A binder for this site on a DUF1858 domain-containing protein from Pseudomonadota faces a mixed surface. Helices present methionines, proline, glycine and alanine among charged side chains, while a loop exposes leucine, cysteine and valine. The problem is to cover these uneven nonpolar patches while accommodating the charges beside them.

Target sequence: MKPSTLDPDMPVDEIMRRWPATVGVMMRHGMLCVGCPIGGFHTVTEACEEHGLEETAFVSELLTAMNG

Starting minibinder, 93 residues: QNLLNYLFETRDRMWEIALDPKKYSKSEIRELGEKALNGVKMIKKEGWEDLDEALDEIASYVKNHDLRKKKPIQSLAVAFKIIVDGVDDRMNQ

Here is the predicted structure of the unmutated complex.
Amino acid sequence: MKPSTLDPDMPVDEIMRRWPATVGVMMRHGMLCVGCPIGGFHTVTEACEEHGLEETAFVSELLTAMNG
Amino acid sequence: QNLLNYLFETRDRMWEIALDPKKYSKSEIRELGEKALNGVKMIKKEGWEDLDEALDEIASYVKNHDLRKKKPIQSLAVAFKIIVDGVDDRMNQ
Repeated sequence: MKPSTLDPDMPVDEIMRRWPATVGVMMRHGMLCVGCPIGGFHTVTEACEEHGLEETAFVSELLTAMNG
Repeated sequence: QNLLNYLFETRDRMWEIALDPKKYSKSEIRELGEKALNGVKMIKKEGWEDLDEALDEIASYVKNHDLRKKKPIQSLAVAFKIIVDGVDDRMNQ
């Protein structure tokens, strides 16, 4: 099912696995790296902090891709 | 099978190059990009519409970024692996 909200504590790699449409969002923000443990990858909140993104805007972008 | 074997080979080669791109020639990296684009085309023929946006982003990324640089090739490798693993799941479900 397509969510109307997103848990900012969900790992970004899990988001991409469940909703492949979000892969492009992550790529456009330069957030993907080979050396990161897939199961231990950053949460949405942590990724936003690391990459200087506004969390609310980033979550909205992800939800748009998930509902595409 | 032919699609999955091609995708696995491309995913694995891409990951190998992404770990240390300086070890590989410009020609080897260009060939990888061509394999990735062909892989995108092959997956699109299967008709899984929910993958189309990600596939378009991957194809655009290959065309618009310098894959000889570590950050771009690593981004591509992660994205491509996620898509290939998803295709594997669909074909074995």

All structures here are modeled, and every verdict on binding is a prediction drawn from them, not a measurement. Each variant makes one edit to the template, the best binder so far. Initially, the binder's helix 3 lies against target P20, G24, M27 and R28, helix 4 covers target M16, M27 and the L32 to V34 loop, and helix 1 reaches target V34.

Relative to the template, A77R makes the predicted interaction neither stronger nor weaker. On helix 4, the alanine grazes target V34, and the arginine finds no lasting partner. Helix 3 gains some packing, while binder E57 loses its salt bridge to target R28. The edit is set aside.

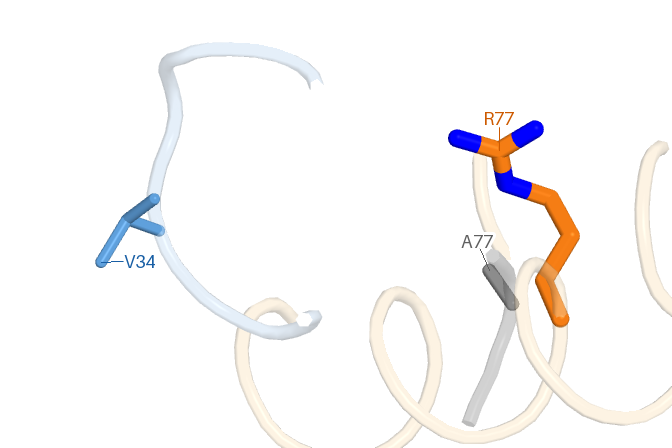
A77R beside target V34, with the old side chain gray, the new one orange and target residues blue. Each close-up shows one of several predicted models, with close polar atoms joined by dashes; a bond that most other predictions lack is treated as absent in the text.

For S75W, the computed result is weaker binding. The small helix 4 serine only brushes target M27 and L32. Tryptophan presses against target G30, L32 and C33, and the binder shifts, suggesting that the ring fits only by displacing the helix. Serine stays.

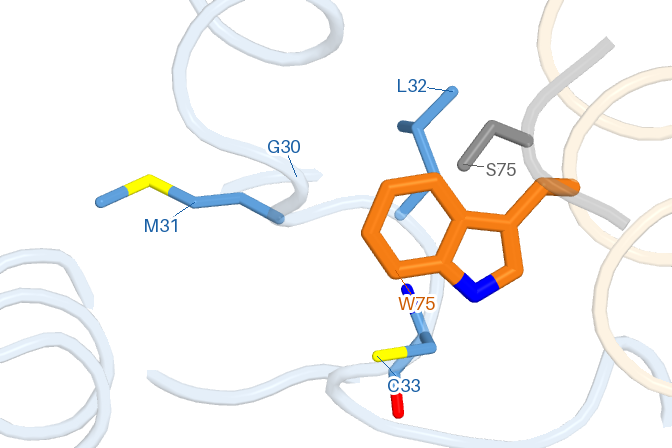
S75W with target G30, M31, L32 and C33.

Next comes L51A, and predicted binding is unaffected. Trimming this helix 3 leucine removes most of its contact with target P20, but binder W48 and D50 now meet that proline, which may compensate. The template keeps leucine.

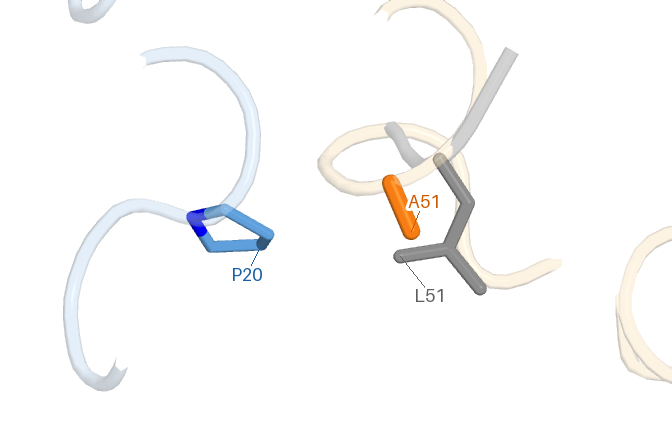
L51A beside target P20.

Compared with the template, E57W weakens the modeled interaction. The helix 3 glutamate rests on target G24 and pairs with target R28. Tryptophan touches both but cannot form a salt bridge, and its bulk may be awkward where glycine lets the helices approach closely. It is not kept.

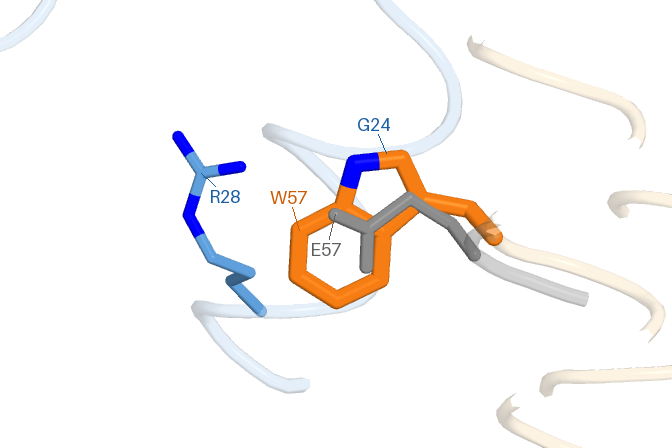
E57W with target G24 and R28.

Computed binding for D50V is unaltered. The aspartate on helix 3 only skims target A21, and valine skims target P20 and A21, apparently burying too little nonpolar surface to matter. Aspartate remains.

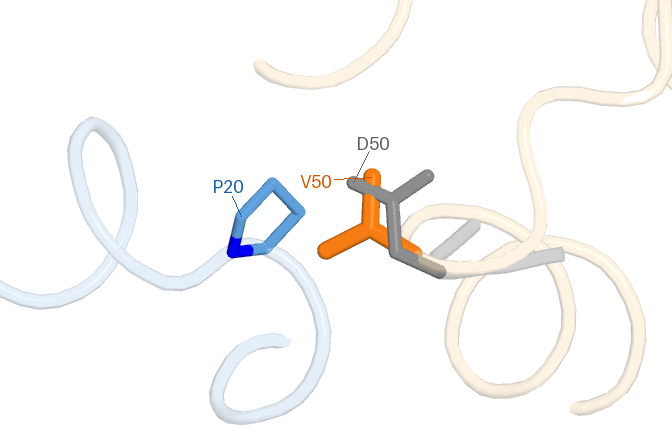
D50V near target P20.

When K81Y is examined, predicted binding is unaffected. The helix 4 lysine has no stable partner, whereas tyrosine lies against target I38, and binder D85 gains a salt bridge to target R17. These additions bring no evident net benefit, so the template stands.

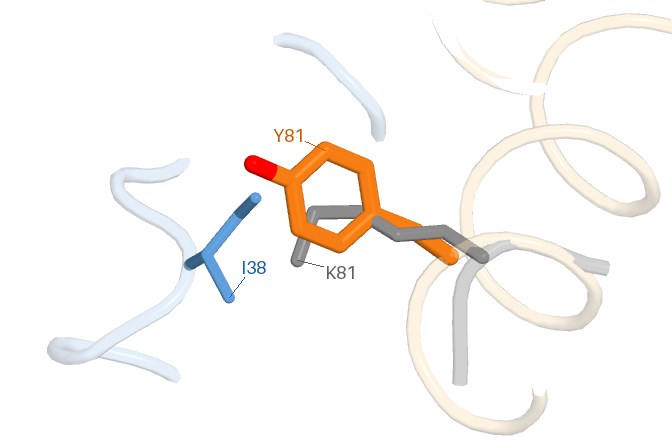
K81Y with target I38.

Against the template, Q74R leaves the expected interaction about as strong. Glutamine on helix 4 rests against target V34, while arginine only brushes target C36 and P37. The binder repositions and gains contacts with target A21 and L32, perhaps offsetting the loss. Glutamine is retained.

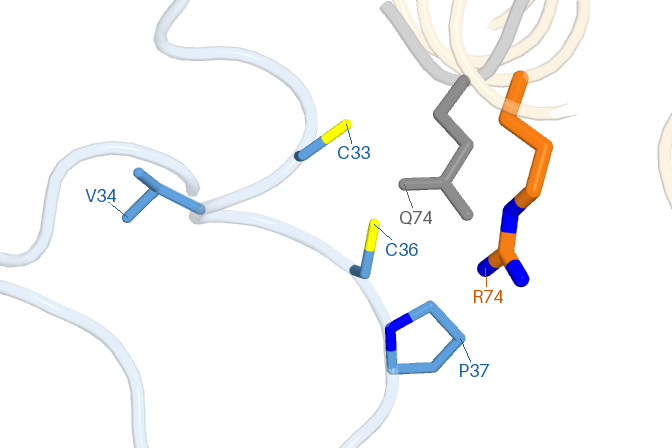
Q74R with target C33, V34, C36 and P37.

The calculation for K81L gives unaltered binding. Leucine grazes target R17, where lysine held no contact, and binder D85 again pairs with that arginine. Removing the lysine may free the aspartate in both variants at this position, but neither is adopted.

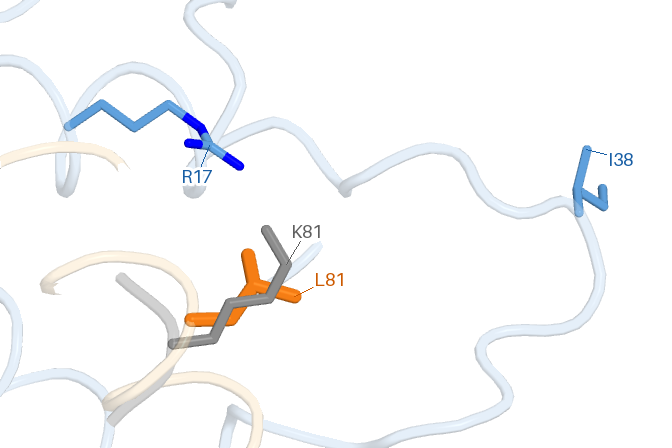
K81L with target R17 and I38.

The next edit is A79I, and predicted binding is diminished. The helix 4 alanine sits against target M27. Isoleucine meets target V23 and L32 instead, and binder V78 loses its hold on that leucine. Despite new helix 3 contacts, the branched side chain probably crowds a snug fit. Alanine stays.

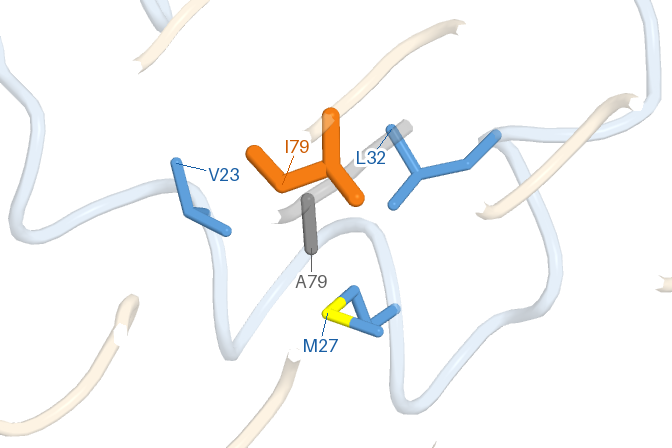
A79I with target V23, M27 and L32.

Relative to the template, D50F neither strengthens nor weakens the modeled interaction. Like aspartate, phenylalanine merely skims target A21, and it also brushes target G68. Some packing appears elsewhere, but this position seems too peripheral to reward either hydrophobic replacement. The edit is dropped.

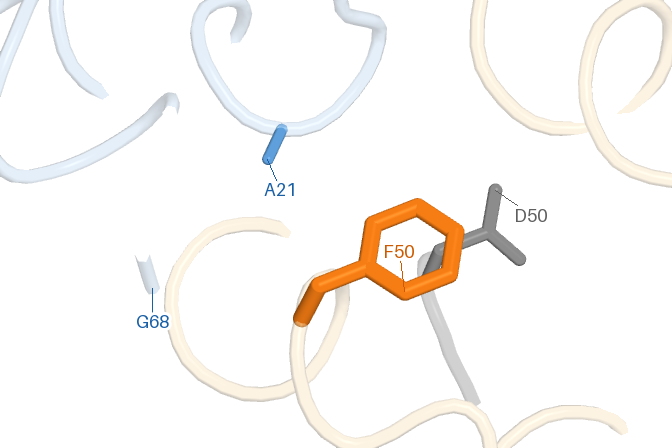
D50F with target A21 and G68.

For E57D, the computed result is tighter binding. Aspartate, shorter by one methylene, preserves both the contact with target G24 and the salt bridge to target R28. Binder Q74 also gains a hydrogen bond to the backbone of target V34. The shorter, less flexible acid may let the binder seat better. This variant becomes the template.

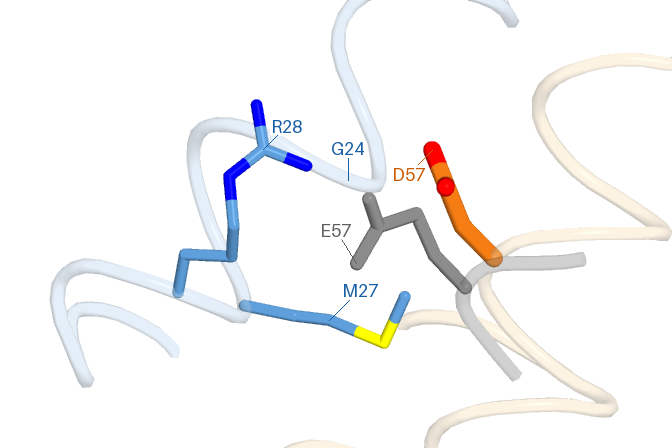
E57D with target G24, M27 and R28.

Here K71N is examined, and predicted binding is unaffected. The helix 4 lysine donates a hydrogen bond to the backbone of target G30, while asparagine makes no lasting contact. Binder D57 also loses its salt bridge to target R28, so neither polar link appears indispensable. Lysine is kept.

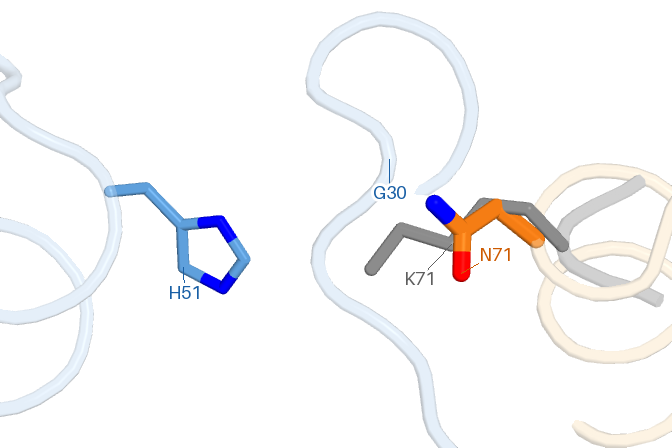
K71N with target G30 and H51.

Compared with the template, W15F leaves the predicted interaction much the same. Either ring on helix 1 covers target V34, although binder L19 loses touch with that valine in the variant. A smaller aromatic seems sufficient, but tryptophan remains.

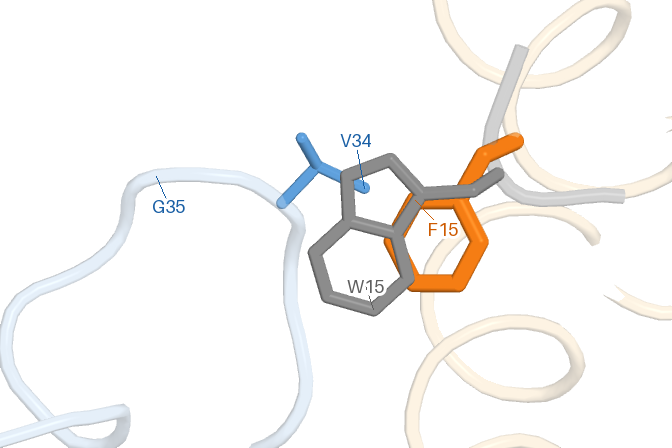
W15F with target V34 and G35.

Computed binding for Q1S is tighter. Neither glutamine nor serine at the binder's N-terminus makes sustained contact with the target. Binder V78 regains the packing against target V34 seen in the starting design, but the contacts do not explain how this remote edit acts. Serine joins D57 in the template.

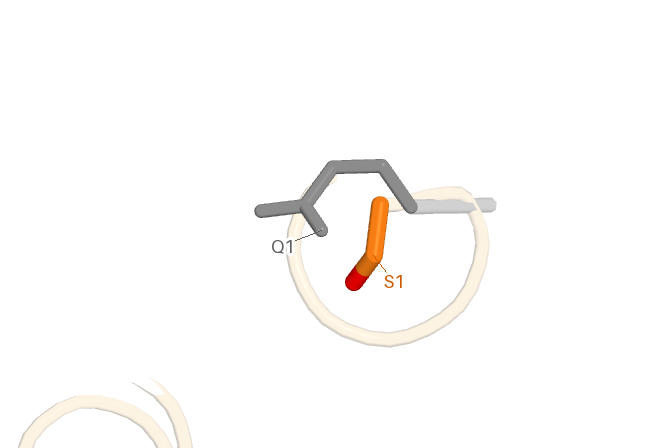
Q1S, with no target residue close enough to be drawn.

With V78Y, predicted binding is unaffected. The helix 4 valine nestles against target L32, C33 and V34. Tyrosine keeps the first of these and reaches target M16 and D13, hydrogen bonding to the latter, while binder A18 picks up target V34. The exchange appears even, and valine stays.

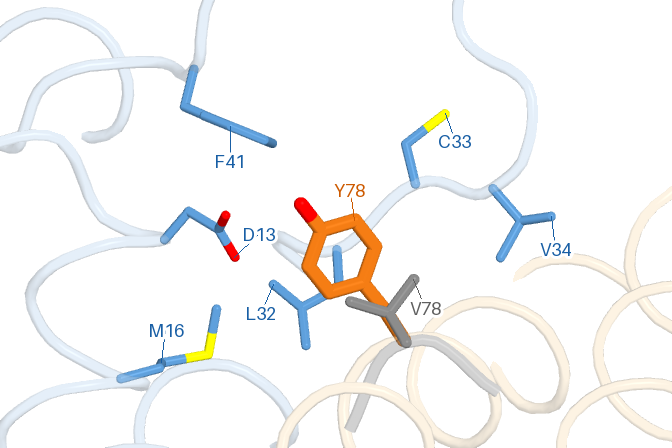
V78Y with target D13, M16, L32, C33, V34 and F41.

Relative to the template, Y61W makes the modeled interaction stronger. Both helix 3 aromatics lie against target M27. Methionine's polarizable sulfur suits an aromatic face, and the broader indole plausibly covers it more fully, although binder V78 loses contact with target V34. Tryptophan is carried forward.

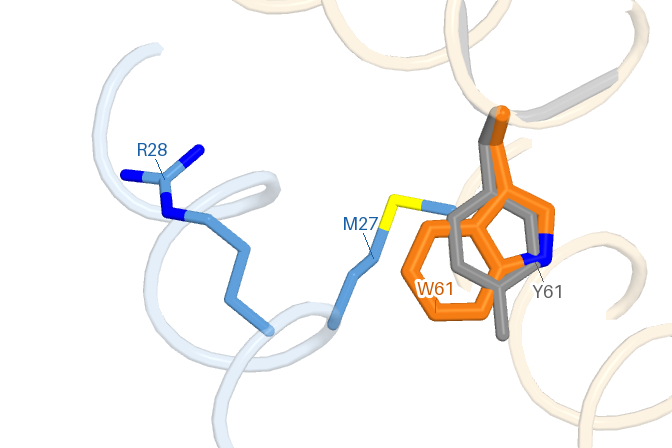
Y61W with target M27 and R28.

The calculation for K45A gives unaltered binding. Neither lysine nor alanine at this helix 2 position engages the target, which is consistent with the charge being dispensable. The template is unchanged.

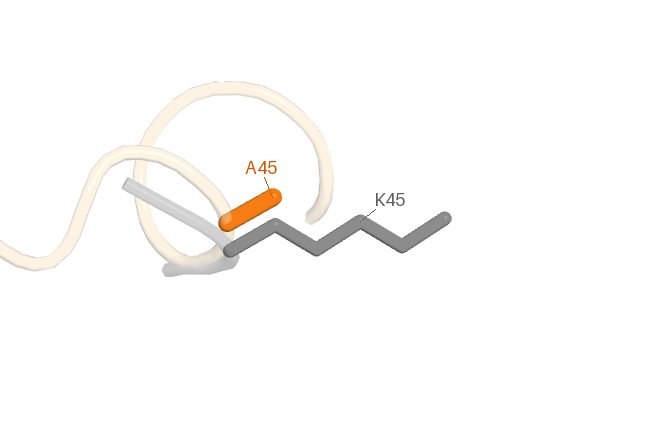
K45A, with no target residue near enough to show.

When D57F is examined, predicted binding is diminished. Phenylalanine touches target G24, M27 and R28 but gives up the aspartate's salt bridge. Because other variants lose that bridge at no clear cost, the likelier explanation, as with E57W, is aromatic bulk combined with the missing negative charge. Aspartate is retained.

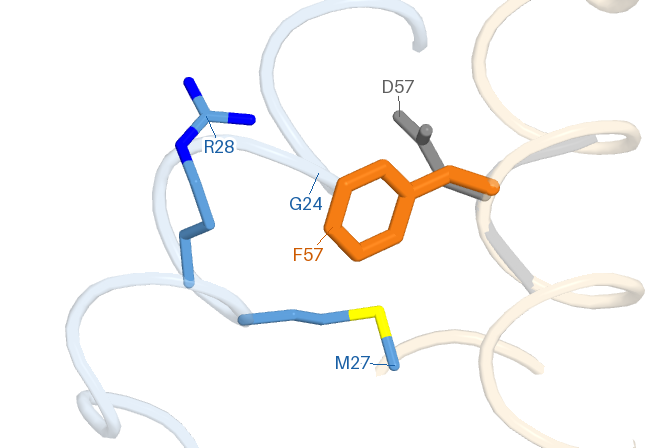
D57F with target G24, M27 and R28.

The best design combines Q1S, E57D and Y61W. It is predicted to bind far better than the starting design, and its interface is modeled with confidence.

Final sequence: SNLLNYLFETRDRMWEIALDPKKYSKSEIRELGEKALNGVKMIKKEGWEDLDEALDDIASWVKNHDLRKKKPIQSLAVAFKIIVDGVDDRMNQ

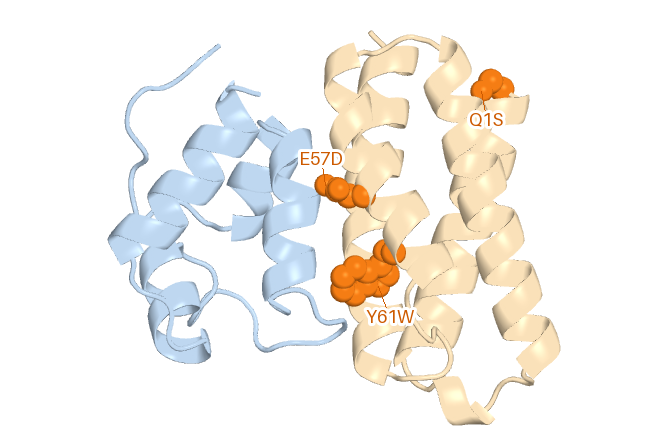
The final complex, with the target pale blue, the binder pale orange and the side chains changed by Q1S, E57D and Y61W as orange spheres.

For this target, the predictions favor an interface carried by binder helices 3 and 4. On helix 3, they favor a short acid at position 57, over target G24 and beside R28, and a broad aromatic at 61 against target M27. On helix 4, they favor small side chains at 75 and 79. Around these, binder Q74 hydrogen bonds to the backbone of target V34, binder V78 covers target L32 and C33, and binder I82 meets target M16 and R17, though 74 and 78 each tolerate the replacement tried. Helix 1 shields target V34 with L19 and an aromatic at 15, either tryptophan or phenylalanine. Serine is preferred at binder position 1, for no clear structural reason.

The edits tried at binder positions 45, 50, 51, 71, 77 and 81 make little predicted difference. What the predictions disfavor is an aromatic at 57 or added bulk at 75 and 79, even when the larger side chain touches more of the target.